# Nanobody variants against a Corynebacterium DUF5318 domain-containing protein

Target, DUF5318 domain-containing protein: MQYQNEISHQLARRQTLRQFRAGLVQKDTICDAEFILVTASKYHGHLADYPCPICGSEDLRVVLWVYGDEIGRAAGSARSEEEIEQLVKNGRQATVHTVEVCPTCKWNHLLKAETATAS

Starting nanobody (VHH), numbered sequentially along the chain: QVQLVESGGGLVQPGGSLRLSCAASGFTLFLYGMNWVRQPPGKGLEWVSDINQDGNKTTYVDSVEGRFTIIRDNDKKMVYLQMTSLKTEDTAVYYCAKDKFPGGSGGYDHEGQGTQVTVSS

A model of the two together, with the target as the first chain:
Amino acid sequence: MQYQNEISHQLARRQTLRQFRAGLVQKDTICDAEFILVTASKYHGHLADYPCPICGSEDLRVVLWVYGDEIGRAAGSARSEEEIEQLVKNGRQATVHTVEVCPTCKWNHLLKAETATAS
Amino acid sequence: QVQLVESGGGLVQPGGSLRLSCAASGFTLFLYGMNWVRQPPGKGLEWVSDINQDGNKTTYVDSVEGRFTIIRDNDKKMVYLQMTSLKTEDTAVYYCAKDKFPGGSGGYDHEGQGTQVTVSS
């Protein structure tokens, strides 16, 4: 499985955090992770190797969310890399969003978007 | 609580342009496909356009294709409808609508007050 066409959201993430620390953005507007995202991060994600940038929790998680017309009912769900590899095995493509989610304070942000294809 | 706040409507002459905005809050915008729908005077809701989660796939009702462009900014939690070459038939209240589910099956919901677009000479 190969990733291509990466779009990084790290600049937007840094700008949002700067605005929050400056009091320009309310916590409730950025700490709005839905139950489905939090639940998926616990069952299909992994712990980040850094704390939540809002509340400092060590429980911050990273999860992969897949989209695309070619992956049928898997679109709009959290998947492991192994599962994504199976989804694209027959020459199909999937959009993969890498998302950080804090189960404690509900901070969430897109880290990057990529296209997954077969090796 | 899901909130969708539409703005940018107004009175415009035929052939004119408008850009509608939708501010999204209370849900995780980047998980969902988003839609614009409209309600012409005295008529039911009409689907106008949708955009996928990444913003790289869009579809339009035939009557607006080539004239309207749906855009999203997931980082700013905004959805837009750029309208050009407006016609009197485009007169309606325009609503931003969230797909019910991240996978896109099951339709959409609108929650806002909408924004009035009036195209009149």

All structures and binding effects here are model predictions, and experiments might show otherwise.

## Contacts around target Y67 and D69

The first candidate carries D54I/K57R. In the starting binder, D54 rests against target T95 and hydrogen-bonds to target H97, while K57 forms a salt bridge with target D69. Computed binding is about unchanged, so the starting design remains the current lead. Binder R57 keeps the bridge, and I54 lies against target Y67, T95 and H97. This wider nonpolar contact may offset the lost hydrogen bond.

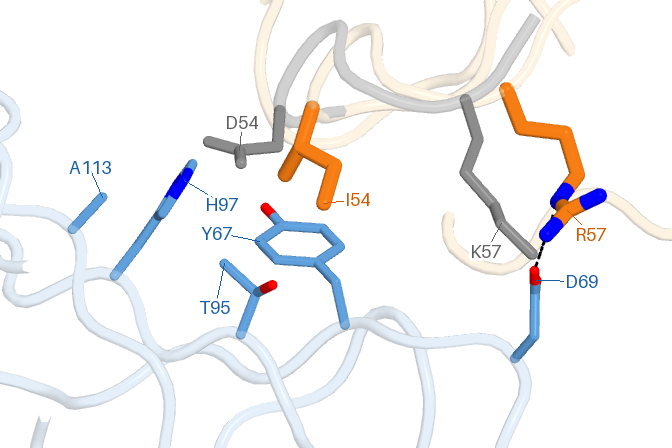
D54I/K57R beside target Y67, D69, T95 and H97, with old side chains gray, new ones orange and target residues blue. In every panel, a dashed line is a polar contact in that particular model; the text goes by what most predictions agree on, which may be fewer bonds.

Q53W/K57H replaces the binder glutamine lying on target Y67 and the lysine paired with target D69. Computed binding goes down. Binder W53 still meets target Y67, but H57 has no stable partner, and the hydrogen bonds from binder F30 and D54 disappear. The bulky indole may unsettle its neighbours, while a mostly neutral histidine is poorly suited to a salt bridge.

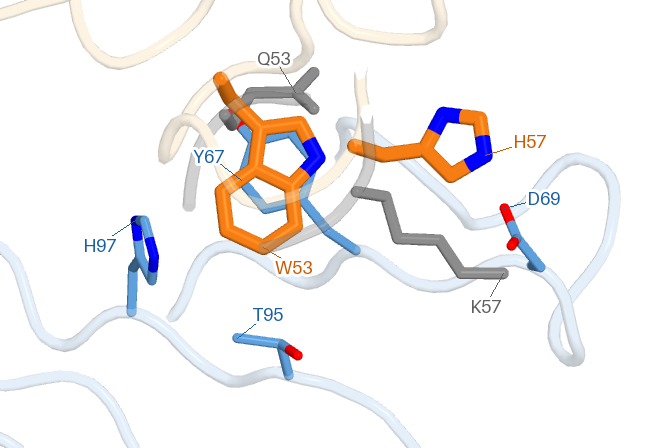
Q53W/K57H with target Y67, D69, T95 and H97.

In F27Y/Q53L, the same glutamine changes along with binder F27, which only grazes target D32 and E34. The pair lowers computed binding. Binder Y27 stays peripheral, and L53 reaches target Y67 and H97. However, the binder F30 backbone loses its hydrogen bond to target Y67, a possible sign of a shifted fit.

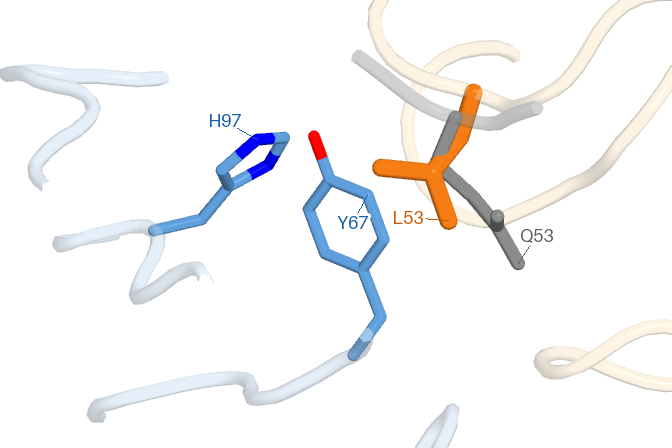
Q53L beside target Y67 and H97.

## The target E34 loop and the surface near W65

T28Y/P102S alters two binder loops. T28 nestles against target E34 and shares backbone-mediated hydrogen bonds with it, and P102 sits on target G76. Computed binding falls sharply. No reliable pose emerges, so any explanation is tentative: tyrosine may crowd the target loop, and serine may loosen a turn that proline holds rigid.

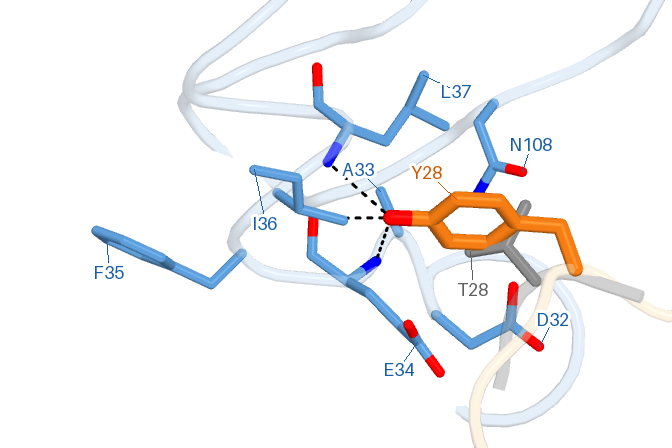
T28Y near target D32 through L37 and N108.

Next, L31F/K57R changes the binder leucine touching target W65 and the lysine bridging to target D69. Computed binding drops. Binder F31 keeps its partner and adds target L37, and R57 retains the salt bridge, so the contacts do not explain the decline.

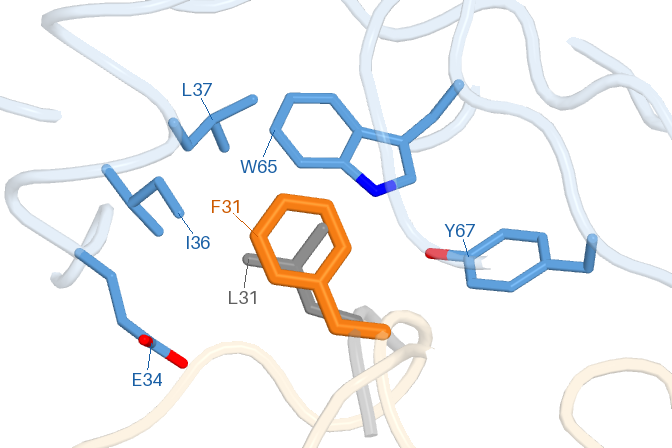
L31F among target E34, I36, L37, W65 and Y67.

F27M/T28I replaces the binder's peripheral phenylalanine and the threonine bonded to target E34. The result is lower computed binding. Binder M27 makes little contact, while I28 spreads across target D32, A33 and E34 and keeps its own backbone hydrogen bond. Lacking a hydroxyl, it gives up the bond to the target backbone, which may cost more than the added contact repays.

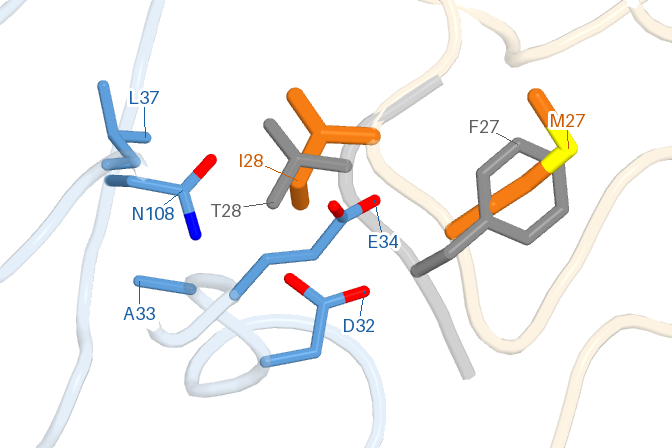
F27M/T28I with target D32, A33, E34, L37 and N108.

Binder F30 leans on target V99 and bonds through its backbone to target Y67. F30I/P102R replaces it together with the proline on target G76. Computed binding goes down steeply, and the complex cannot be placed with confidence. A branched isoleucine may fill the ring's space poorly, or a long, charged arginine may not fit where proline does.

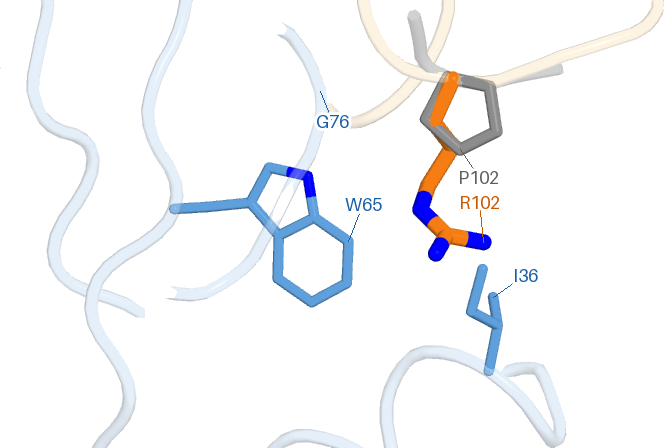
P102R laid onto the earlier design's pose, near target I36, W65 and G76.

T28S/K57A shortens two binder side chains, the threonine on target E34 and the lysine paired with target D69. Computed binding goes up, and this candidate becomes the current lead. Binder S28 hydrogen-bonds to target N108 instead, and A57 makes no lasting contact. The binder G26 backbone gains a bond to target D32, while binder F30 meets target H109 and loses its bond to target Y67. The smaller serine may let the loop settle differently, though neither replacement is tested alone.

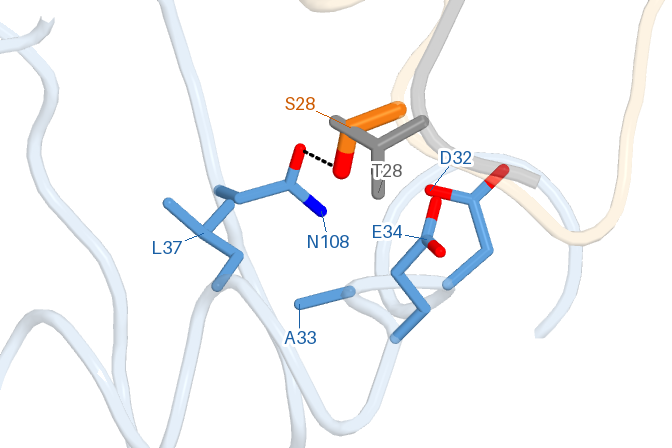
T28S with target D32, A33, E34, L37 and N108.

## The target strands and their flanking loops

On this background, Q53W/D54T replaces the binder residues that touch target Y67 and hydrogen-bond to target H97. A large fall in computed binding follows. Both new side chains lie against target H97, and W53 also covers target Y67, but the hydrogen bond is gone. Threonine may sacrifice that bond without supplying the broader contact seen with isoleucine, and the tryptophan may add strain.

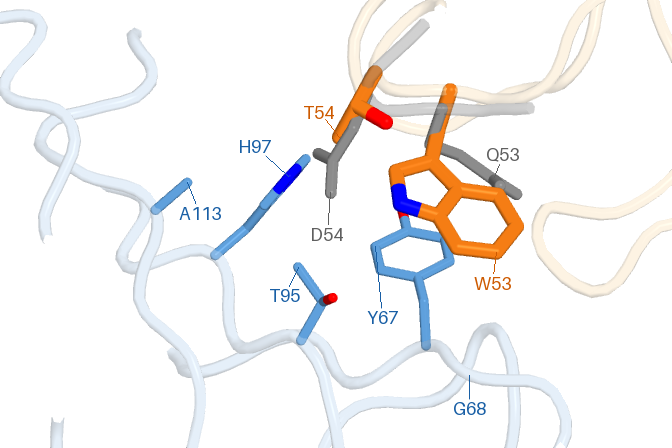
Q53W/D54T beside target Y67, T95 and H97.

Q53W/P102H puts aromatic rings in place of the binder glutamine on target Y67 and the proline, which in the current lead touches target I36 and G76. Computed binding is far lower, with no dependable pose. Every candidate containing W53 has lost ground, suggesting that its bulk is unwelcome, but the proline replacement could be equally responsible.

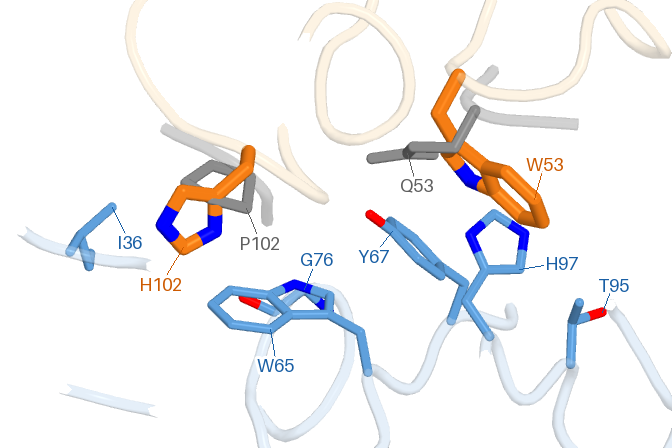
Q53W/P102H with target I36, W65, Y67, G76 and H97.

With S28I/F30S, the binder exchanges the serine bonded to target N108 and the ring resting on target V99, H109 and L110. This sends computed binding sharply down and leaves the pose uncertain. Serine is probably too small and polar for that largely hydrophobic patch, and isoleucine offers no hydroxyl at position 28.

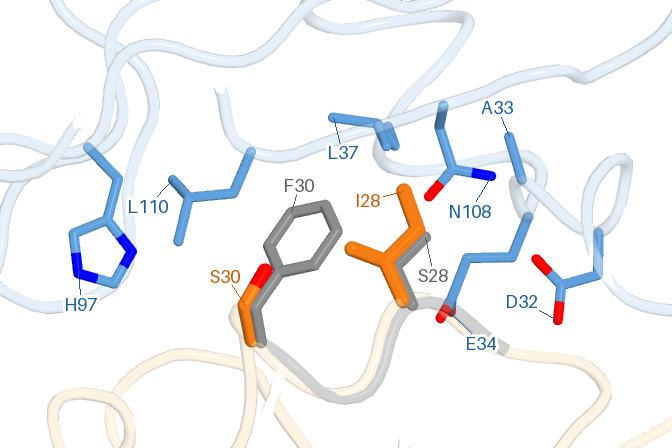
S28I/F30S laid onto the earlier design's pose, near target E34, L37, H97, N108 and L110.

S28D/L31I changes the same serine and binder L31, which contacts target W65 and now bonds through its backbone to target Y67. Computed binding drops heavily, and no trustworthy arrangement is found. Aspartate may be repelled by target D32 and E34, while branching close to the backbone at position 31 could distort the binder loop.

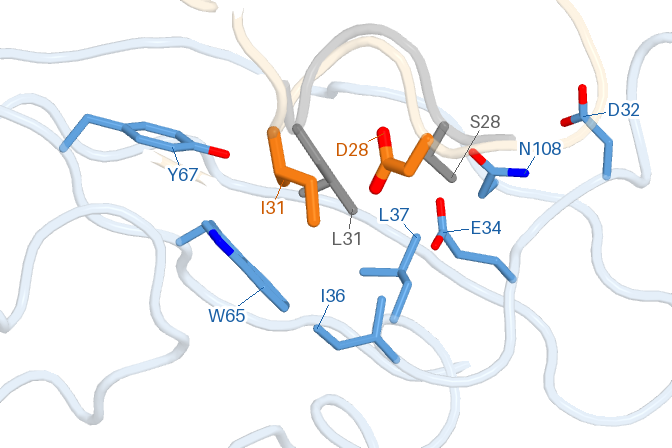
S28D/L31I laid onto the earlier design's pose, near target D32, E34, W65, Y67 and N108.

A57K/F101H alters two binder residues that have no consistent contact with the target. Computed binding rises, and both replacements join S28 in the current lead. The restored K57 again forms a salt bridge with target D69, whereas H101 finds no steady partner. The charge pair is the more evident explanation, but an indirect effect of the histidine cannot be excluded.

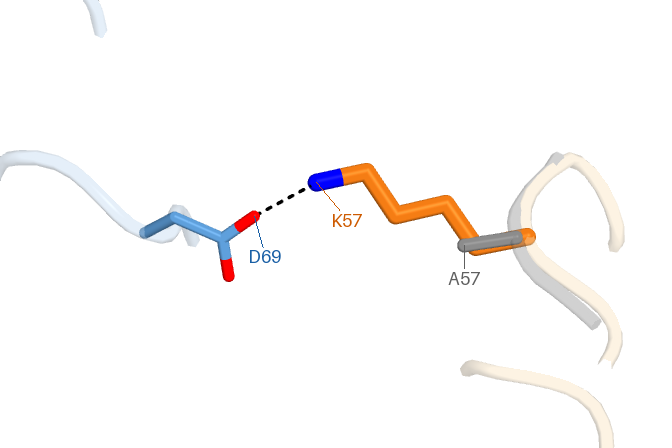
A57K with target D69.

Y32H/P102Q replaces the binder tyrosine that lies against and hydrogen-bonds to target E34, plus the proline on target I36 and G76. Computed binding goes down by a wide margin. Binder H32 keeps the hydrogen bond but not the close packing, and Q102 merely brushes target I36. Snug contact at these sites appears to matter beyond hydrogen bonding alone.

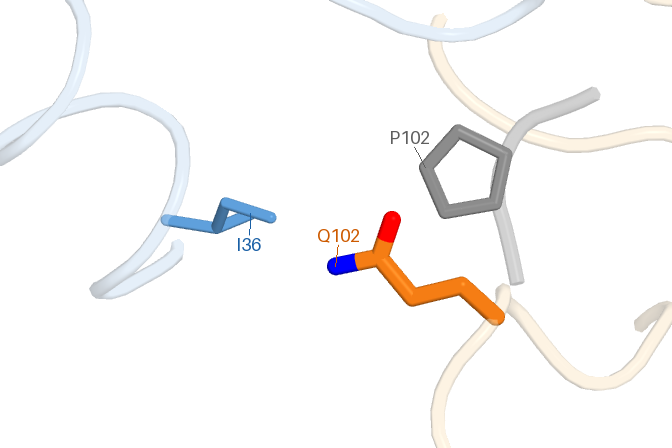
P102Q near target I36, with the old binder laid onto the new pose.

## The region around target E34 and N108

In S28T/F30M, the binder residues replaced are the serine bonded to target N108 and the phenylalanine on target V99, H109 and L110. Computed binding goes up, making this the current lead. Binder T28, the starting residue, again lies against target E34 and hydrogen-bonds to the backbone of target D32 and E34. Binder M30 fits against target V99, N108 and L110. A flexible hydrophobic chain beside a well-anchored threonine may outweigh the hydrogen bonds that binder G26 and D75 lose.

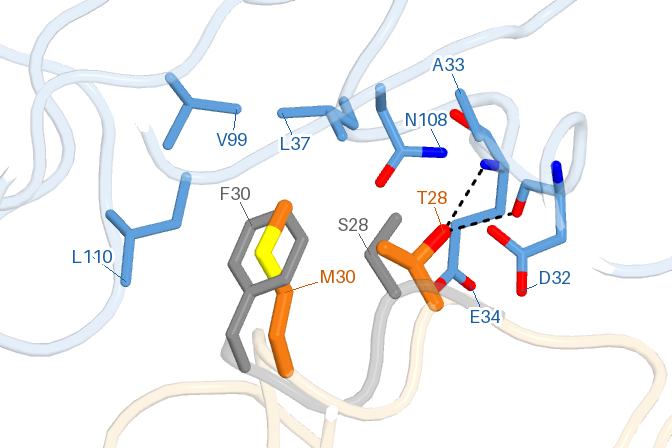
S28T/F30M with target D32, E34, V99, N108 and L110.

T28H/Q53I swaps out that threonine, bonded to target D32 and E34, and the binder glutamine on target Y67. Computed binding declines steeply, and the pose is unresolved. As with tyrosine, a ring at position 28 may be too large, although the isoleucine could also contribute.

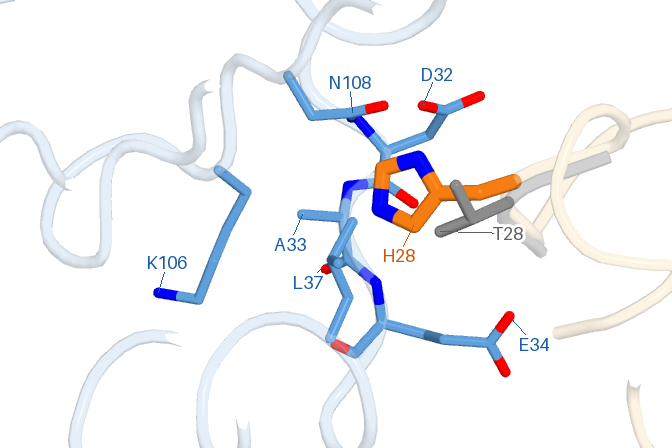
T28H laid onto the earlier design's pose, near target D32, E34, K106 and N108.

T28S/D54A trims the binder threonine on the target E34 loop and the aspartate bonded to target H97. Computed binding falls far below that of the current lead. Binder S28 returns to target N108, while A54 scarcely reaches target T95 and H97. Since serine appeared in earlier leads, the likelier cause is the alanine, which provides neither a hydrogen bond nor substantial packing. Serine could, however, behave differently beside binder M30.

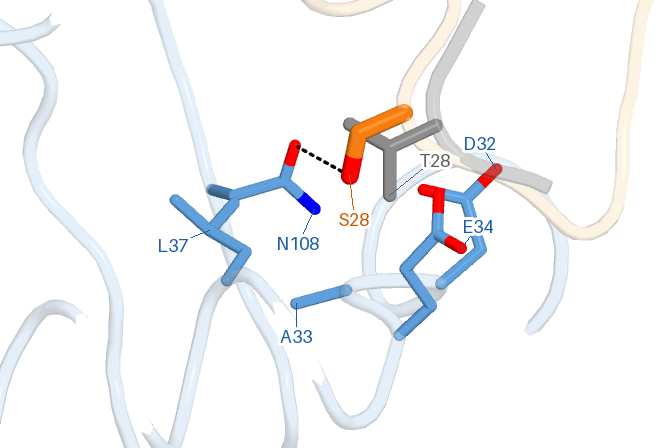
T28S near target D32, A33, E34, L37 and N108.

## The whole interface

The best design overall is the lead produced by S28T/F30M. With T28 and K57 restored, it differs from the start only by F30M/F101H, yet its computed binding is far higher and its interface is confidently predicted.

Final nanobody: QVQLVESGGGLVQPGGSLRLSCAASGFTLMLYGMNWVRQPPGKGLEWVSDINQDGNKTTYVDSVEGRFTIIRDNDKKMVYLQMTSLKTEDTAVYYCAKDKHPGGSGGYDHEGQGTQVTVSS

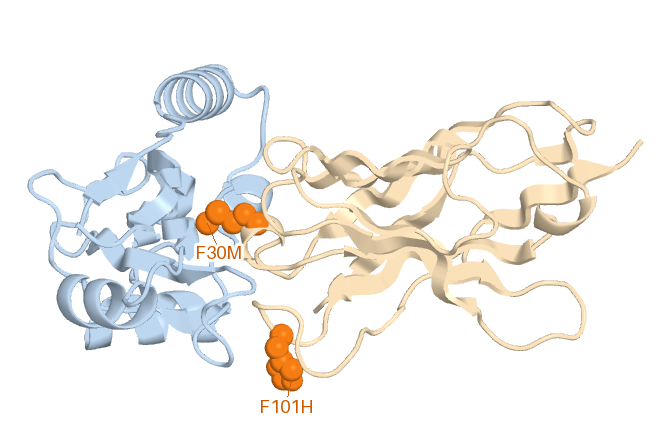
The final complex, with the target pale blue, the binder pale orange and side chains that differ from the start as orange spheres.

The predictions favor an interface centred on binder positions 28 to 32. Position 28 does best with a small hydroxyl side chain, either threonine for the backbone of target D32 and E34 or serine for target N108. Position 30 suits methionine or phenylalanine against target V99 and L110. Binder L31 covers target I36 and W65, and binder Y32 both contacts and bonds to target E34.

Around this core, the predictions favor binder Q53 on target Y67, binder P102 on target G76, and binder D54 bonded to target H97, though isoleucine at 54 appears tolerable. Binder K57 and K77 pair with target D69 and D32, respectively, but one improved candidate does without the bridge at 57. Binder H101 is retained with no clear role in contact.

The replacements to avoid, on these predictions, are rings, isoleucine or an acid at 28, serine or isoleucine at 30, alanine or threonine at 54, and those tried at 31, 32, 53 and 102. Because every candidate pairs two replacements, each of these single-position preferences remains an inference.